# Designing a minibinder against a winged helix-turn-helix regulator

The starting design is a 91-residue minibinder that lays one strand alongside a loop of its target, a winged helix-turn-helix transcriptional regulator from Bacillota. All structures and binding outcomes here come from computation, not measurement.

Target sequence: MELTKLLKAMSDETRFKILTLLLEHNYCVRGLAKKLDLSEAAVSQHLKILKEAELIVGEKKGYFMHYDVKRDKLHQISSQIEELALIERKTCKPENANCKTSEKTRCHNQKDSSNGYKEGCRHNHGSRHRYKA

Starting binder: GGSGYYDVNGERFRVEEVAEIEDDPVAKYKAVLTRGDNTVTIYFDDENMVIMIDVESDSPEEKRRVMELVYEYVNEKQENEDILLSIEEAQ

Here is the predicted structure of the unmutated complex.
Amino acid sequence: MELTKLLKAMSDETRFKILTLLLEHNYCVRGLAKKLDLSEAAVSQHLKILKEAELIVGEKKGYFMHYDVKRDKLHQISSQIEELALIERKTCKPENANCKTSEKTRCHNQKDSSNGYKEGCRHNHGSRHRYKA
Amino acid sequence: GGSGYYDVNGERFRVEEVAEIEDDPVAKYKAVLTRGDNTVTIYFDDENMVIMIDVESDSPEEKRRVMELVYEYVNEKQENEDILLSIEEAQ
């Protein structure tokens, strides 16, 4: 399941509340409907969307439907958001040809080990190294 | 009252408590049942319908088994029987 589809399913205010309630207690559809001040039909439609997104699992058995939130899926989403936050900014490298040379001190390259481009541009850039302690 | 035990699909639970919940806009009553290391709390609304079931157990496997046992029971009974009153009468 693509991250954006998961986010679309859970970003709705009501569906986010449903996930929270199901993580706290084993609510049935009637209980969710009362907590949210919605009809059972409306809650069932939200649950269908969450189930189709694989954020919850459950089987309907008569009056009660027991739904569990897939906590491993929530961890997966968290990891993918972390990866997004860690994308590094691309830098202009001398070997990319069109780096402007008229201001020799403004360009800042992280590392250039190819072809030994020399003295090209250097400019300030913040530290971005992180270590696991 | 009754014997102090309530049968849930062949398993006899001790009725520990049946109480009104004072400060919840949805859950008005609860019944607490125990059997061995299992504690089942069933919550009811103002129409005595089950809205939430909590199970505490020593193992995740037993918790799941007991949860399913109670869900099956409620599904069989709730349309035709007042479960809260039945538990009260067994208390």

On that strand, binder Ile51 and Ile53 make backbone hydrogen bonds with target Cys28 and Asn26. To one side, binder Asp45, Asp46 and Glu47 form salt bridges with a target helix carrying Arg30 and Lys34. To the other, the binder's first helix meets the target loop around Phe64.

Every mutation is made in the binder. Each variant is compared with the baseline, the best design so far.

## Variant 1

Problem: Is complex formation predicted to be favoured or disfavoured by V74I?

Solution: Neither, so the baseline stays. Binder Val74 rests against target Phe64, whereas the larger isoleucine only grazes it. Binder Gln78 gains contact with that ring and Tyr71 loses it, so the changes may cancel.

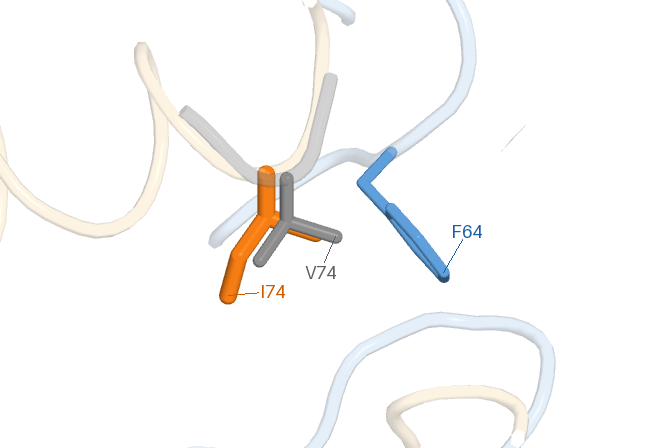
V74I beside target Phe64, with the old side chain gray, the new one orange and target residues blue. These views use one predicted model apiece and draw its polar contacts as dashes; the text goes by what most predictions agree on, which may be fewer bonds.

## Variant 2

Problem: Is predicted binding lower or higher after D45F and N75L?

Solution: Much lower, and the complex cannot be modelled reliably. Binder Asp45 bridges to target Arg30 and Lys34, while Asn75 hydrogen-bonds to the backbone of target Lys61 and Phe64. Neither hydrophobic side chain can supply these bonds, so either mutation could be responsible.

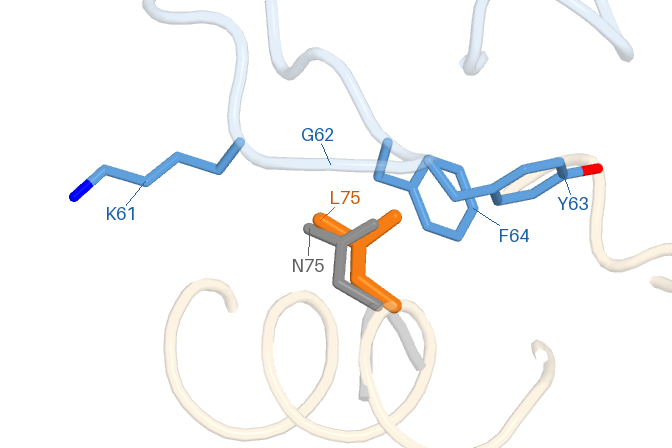
N75L laid onto the baseline pose, near target Lys61, Gly62, Tyr63 and Phe64.

## Variant 3

Problem: After E47M and M49I, does the modelled binder hold the target more or less avidly?

Solution: Less avidly, it seems, and its placement is uncertain. In the baseline, both residues meet target Arg30, Glu47 by a salt bridge and Met49 by packing. Losing the charge may hurt, as may trading flexible methionine for branched isoleucine.

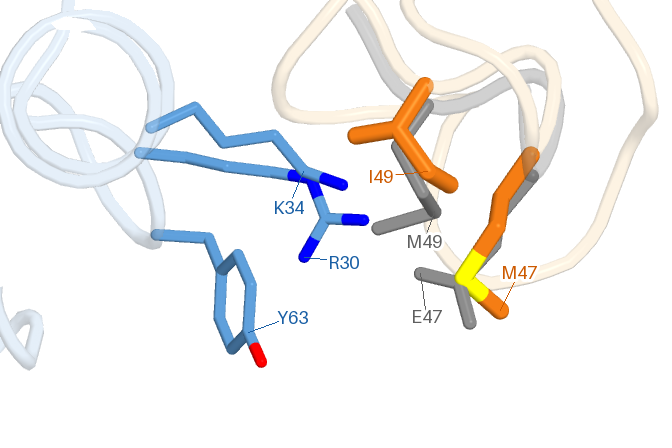
E47M and M49I near target Arg30, Lys34 and Tyr63.

## Variant 4

Problem: True or false: Y71I would cost the binder some of its predicted binding.

Solution: False; predicted binding improves, and Y71I enters the baseline. In the binder's first helix, Tyr71 hydrogen-bonds to target His66 and the backbone of Asn26. Isoleucine gives up both bonds but still lies against target Phe64 and His66. The contacts alone do not explain the gain; perhaps a smaller nonpolar side chain fits more comfortably.

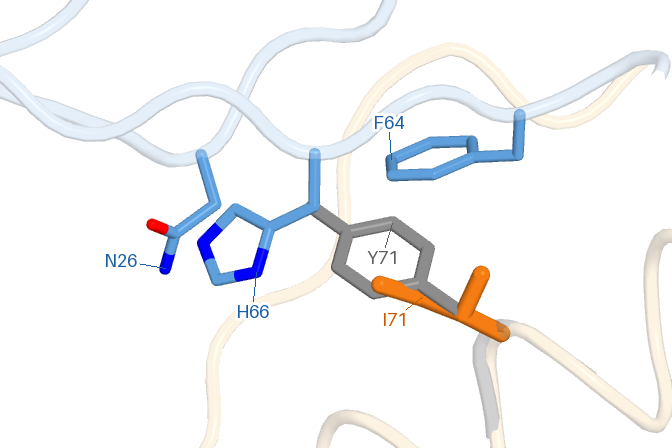
Y71I with target Asn26, Phe64 and His66.

## Variant 5

Problem: Would L85E be a predicted gain or loss for binding?

Solution: Neither one, and it is not kept. Position 85, in the binder's second helix, makes no lasting contact with the target as leucine or glutamate, which probably explains the indifference.

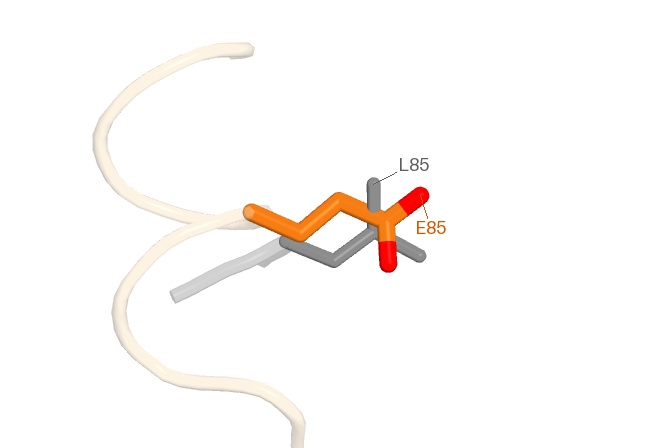
L85E, with no target residue close enough to draw.

## Variant 6

Problem: Is E47V likely to strengthen binding?

Solution: No, it is predicted to weaken it greatly, leaving no dependable binding arrangement. Valine is short and uncharged, so it cannot replace the salt bridge from binder Glu47 to target Arg30. As the only mutation here, it points to the importance of that pairing.

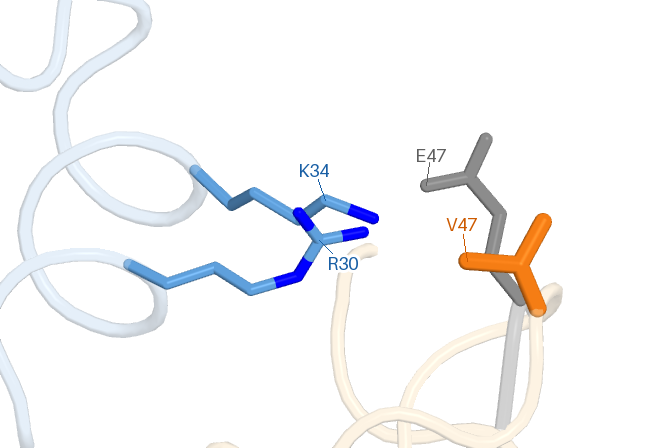
E47V laid onto the baseline pose, near target Arg30 and Lys34.

## Variant 7

Problem: Do D45S and M49D favour or disfavour the modelled complex?

Solution: They disfavour it. Binder Ser45 still touches target Lys34 but lacks both of aspartate's salt bridges. Asp49 gains a bridge to target Arg30 while losing methionine's contact with Tyr63. The bridges from binder Asp46 and Glu47 also disappear, as does Ile51's contact with Arg30. One new charge pair apparently cannot replace the original network.

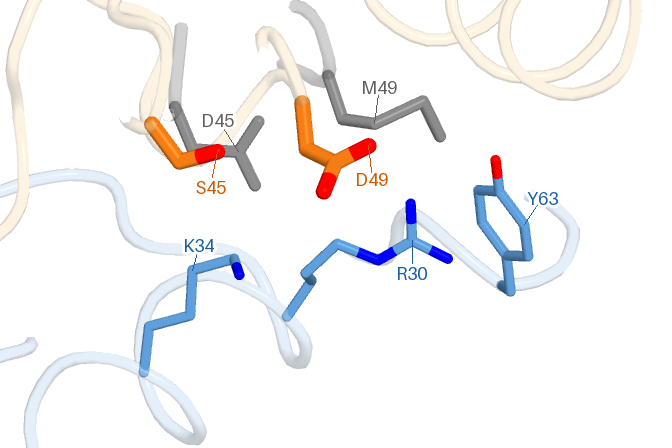
D45S and M49D with target Arg30, Lys34 and Tyr63.

## Variant 8

Problem: With D54G and N75D, is computed binding lower or higher?

Solution: Far lower, with no trustworthy model of the complex. Glycine removes the side chain of binder Asp54, which hydrogen-bonds to target His25. Binder Asn75, now bonded to the backbone of target Tyr63 and Phe64, becomes a charged residue whose side chain cannot donate hydrogen bonds. Either change could matter.

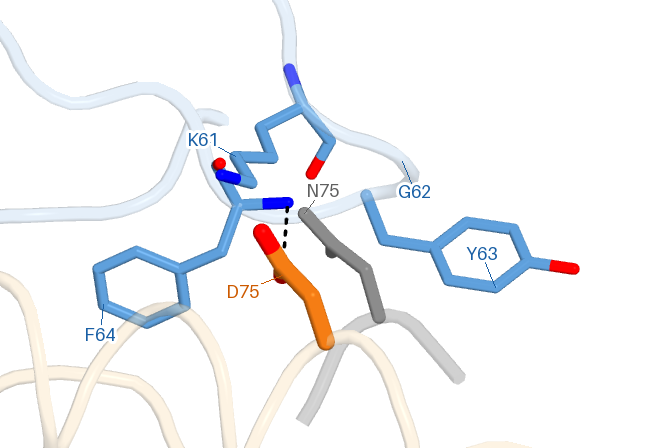
N75D near target Lys61, Gly62, Tyr63 and Phe64.

## Variant 9

Problem: After M52S and D54N, should we expect more or less avid binding?

Solution: Less avid, by the prediction. On the binder strand, Met52 covers target His25 and Tyr27, but the short serine reaches only Tyr27. Asn54 fails to keep aspartate's hydrogen bond to His25. Both mutations withdraw from the same histidine, a plausible cause of the decline.

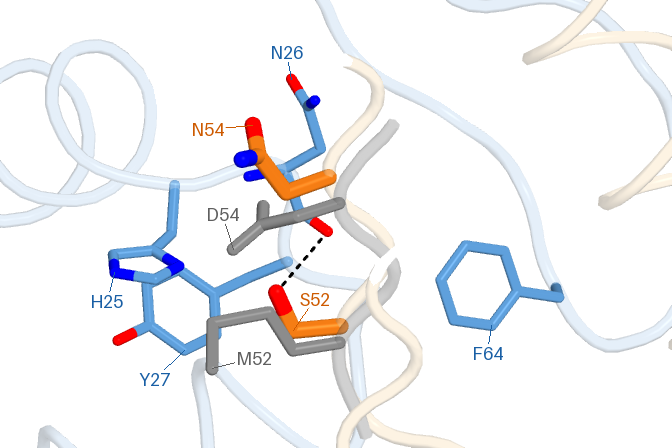
M52S and D54N with target His25, Asn26, Tyr27 and Phe64.

## Variant 10

Problem: True or false: D46E and V50T would reduce predicted binding.

Solution: True, and severely; the binder finds no reliable position. Glutamate keeps the charge of binder Asp46 but adds length, which may misalign its bridge to target Lys34. Threonine puts a hydroxyl where binder Val50 meets the nonpolar ring of target Phe64. Their effects cannot be separated.

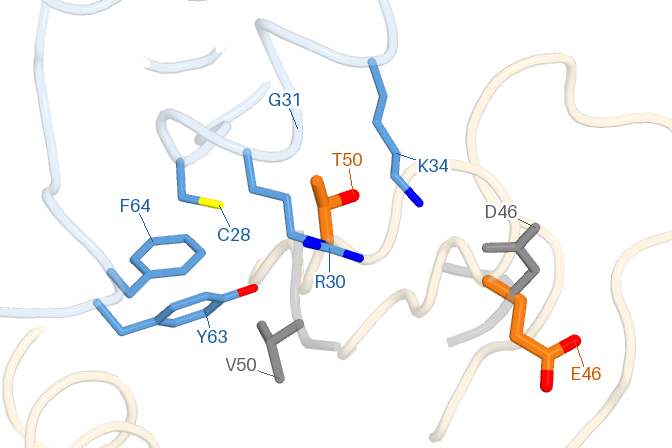
D46E and V50T laid onto the baseline pose, near target Arg30, Lys34, Tyr63 and Phe64.

## Variant 11

Problem: Would V50P with M67L be a gain or a loss in modelled binding?

Solution: A large gain, and both mutations enter the baseline. Binder Pro50 keeps valine's contact with target Phe64, adds one with Tyr63 and hydrogen-bonds to that tyrosine through its backbone. Binder Leu67 sits against target Asn26, as methionine does. Proline may steady the loop leading into the strand, although neither mutation is tested alone.

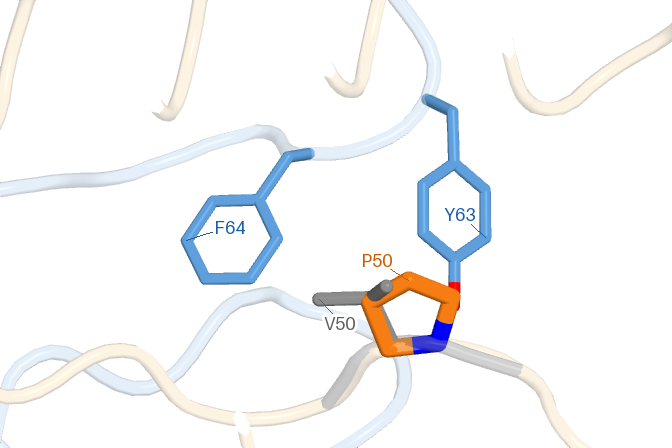
V50P with target Tyr63 and Phe64.

## Variant 12

Problem: Is E47L expected to strengthen binding?

Solution: No, predicted binding falls sharply and the docking becomes uncertain. Leucine is closer in size to binder Glu47 than valine is, yet it also cannot form a salt bridge with target Arg30. Charge seems to matter more than bulk here.

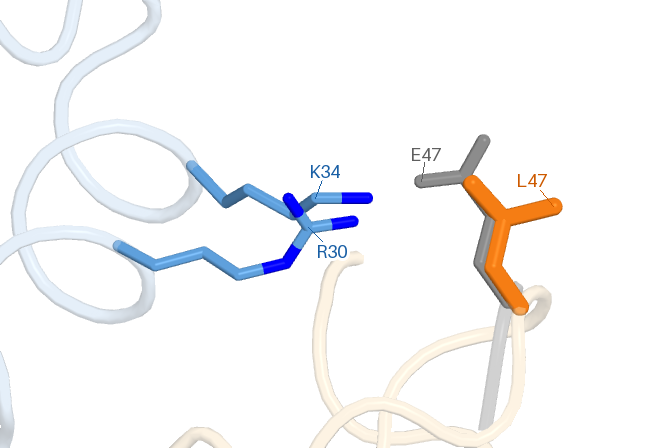
E47L laid onto the baseline pose, near target Arg30 and Lys34.

## Variant 13

Problem: Is complex formation computed to be favoured or disfavoured by D54N and N75W?

Solution: Strongly disfavoured, with no credible placement. Binder position 54 again loses its charge beside target His25. Tryptophan is much bulkier than binder Asn75 and may crowd the target backbone from Gly62 to Phe64, though the fault cannot be assigned to it alone.

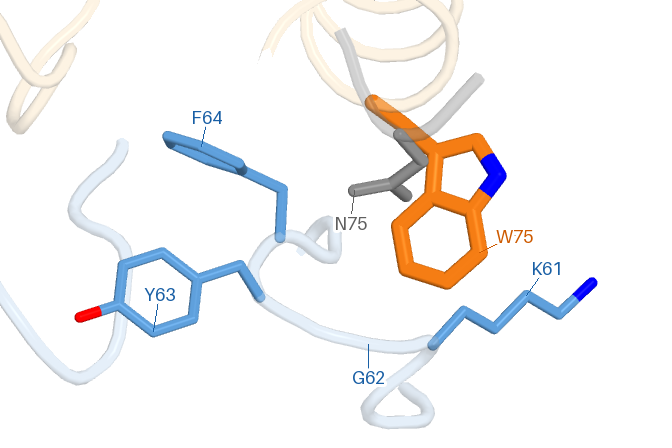
N75W near target Lys61, Gly62, Tyr63 and Phe64.

## Variant 14

Problem: Do V26A and D45R leave predicted binding lower or higher?

Solution: Much lower, and the interface cannot be modelled with confidence. Alanine trims binder Val26, which leans on target Lys34 and Lys35. Arginine reverses the charge of binder Asp45, plausibly turning attraction to target Arg30 and Lys34 into repulsion.

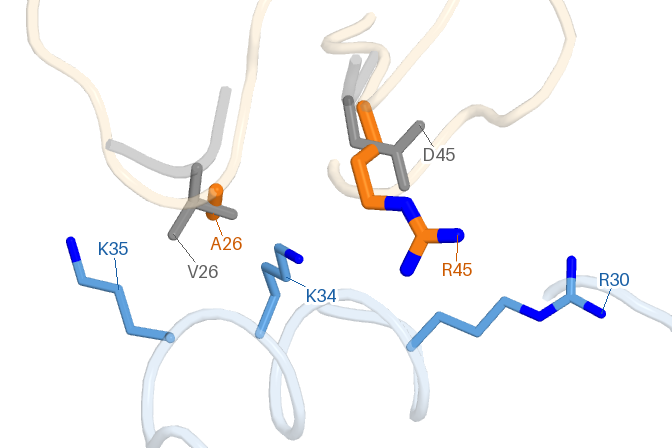
V26A and D45R near target Arg30, Lys34 and Lys35.

## Variant 15

Problem: After I53V and V74A, is the binder predicted to bind more or less avidly?

Solution: Far less avidly. Binder Val53 keeps the backbone bonds to target Asn26 but no longer reaches Phe64. Ala74 still touches Phe64 but loses target Tyr63, as does binder Pro50, while Leu67 gains a contact with target His66. Shrinking both side chains probably leaves the two aromatic rings poorly covered.

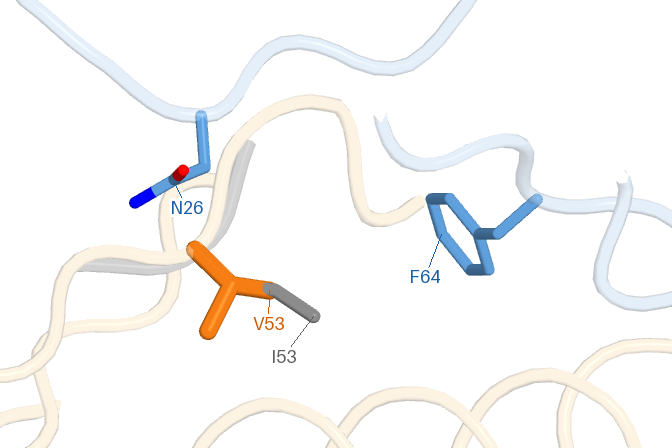
I53V with target Asn26 and Phe64.

## Variant 16

Problem: True or false: I51V and L67Q would cost the binder some of its modelled binding.

Solution: True, a great deal is lost. Binder Val51 retains isoleucine's backbone bond to target Cys28 and its contacts with Arg30 and Gly31. Polar Gln67 only brushes target Asn26 and His66, where leucine sits against Asn26, and binder Val74 loses target Tyr63. This hints at position 67, but the modest contact changes do not fully explain so large a drop.

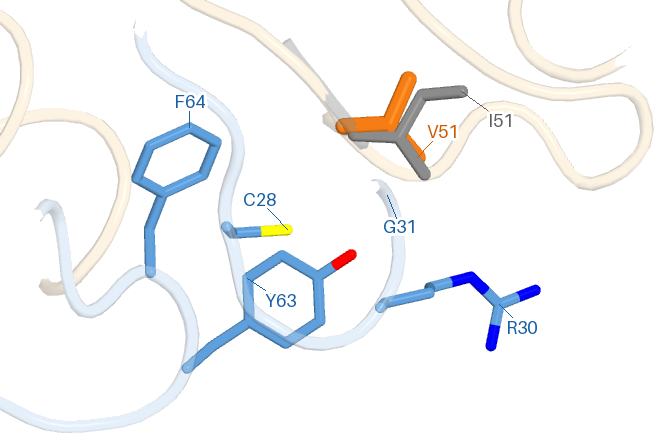
I51V with target Cys28, Arg30, Gly31, Tyr63 and Phe64.

## Variant 17

Problem: Would D45N with M49I be a computed gain or loss for binding?

Solution: A large loss, with no well-defined complex. Asparagine has the shape of binder Asp45 without the charge that pairs with target Arg30 and Lys34. Isoleucine may also lack the reach of binder Met49 across Arg30 and Tyr63.

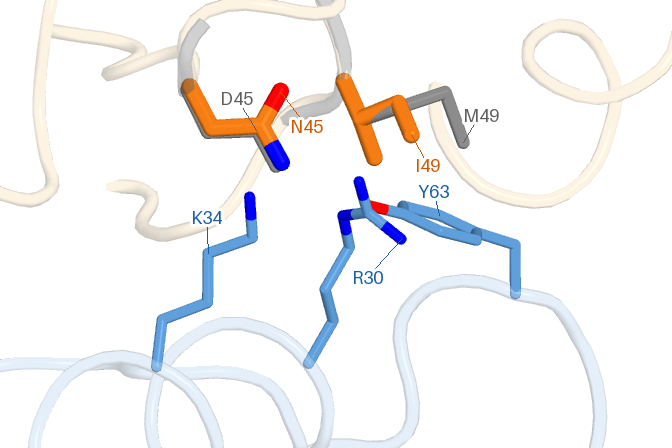
D45N and M49I laid onto the baseline pose, near target Arg30, Lys34 and Tyr63.

## Variant 18

Problem: Are L67Q and N75F likely to strengthen binding?

Solution: No, they are predicted to weaken it markedly, and the binder's position is left in doubt. Glutamine again replaces the nonpolar binder Leu67 beside target Asn26. Phenylalanine's ring cannot reproduce the hydrogen bonds from binder Asn75 to the backbone of target Tyr63 and Phe64. Both may contribute.

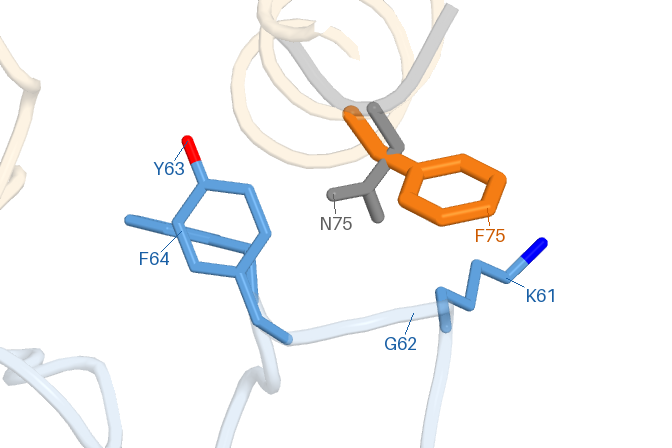
N75F near target Lys61, Gly62, Tyr63 and Phe64.

## Variant 19

Problem: Does N80K favour or disfavour the predicted complex?

Solution: Neither, and the baseline stands. Position 80 lies in a binder loop with no persistent target contact before or after, so the added charge probably has nothing to act on.

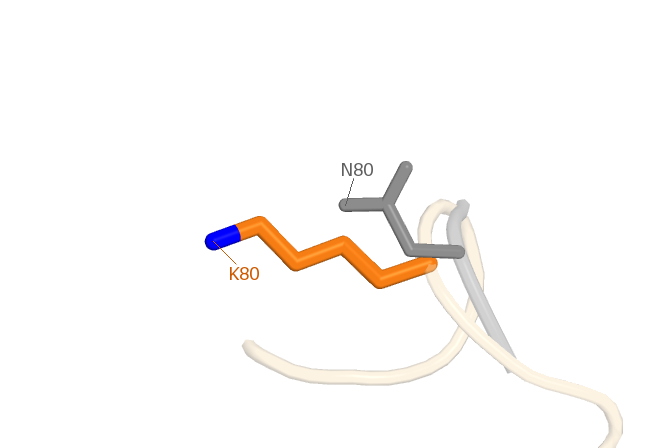
N80K, with no target residue close enough to draw.

## What this target wants from a binder

The best design is variant 11, carrying V50P, M67L and Y71I. It is predicted to bind far better than the starting design, with a confidently modelled interface.

Final binder: GGSGYYDVNGERFRVEEVAEIEDDPVAKYKAVLTRGDNTVTIYFDDENMPIMIDVESDSPEEKRRVLELVIEYVNEKQENEDILLSIEEAQ

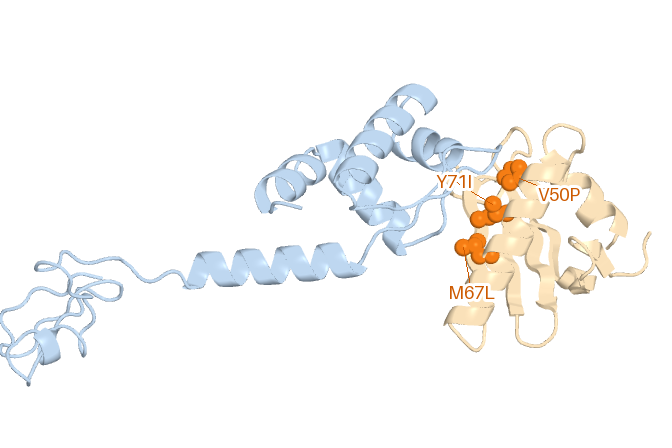
The final complex, with the target pale blue, the binder pale orange and the side chains that differ from the start as orange spheres.

The predictions favour an acidic binder loop, Asp45, Asp46 and Glu47, facing target Arg30 and Lys34, with binder Val26 and Met49 packing alongside. The evidence is clearest for Glu47, where single hydrophobic replacements are very costly.

They also favour a strand anchored by the backbone bonds of binder Ile51 and Ile53, with Met52 and Asp54 engaging target His25. Around target Tyr63, Phe64 and His66, the preferred binder side chains are nonpolar and medium-sized: Pro50, Ile53, Ile71 and Val74, with Leu67 nearby against target Asn26. Binder Asn75 supplies a small, neutral amide for bonding to the target backbone.

The predictions argue against removing or reversing the loop's negative charges, shortening the strand's hydrophobic side chains, placing glutamine at position 67 or replacing Asn75. Most of these warnings come from paired mutations, so they are less certain for any one residue. The mutations tried away from the interface, at positions 80 and 85, leave predicted binding essentially unchanged.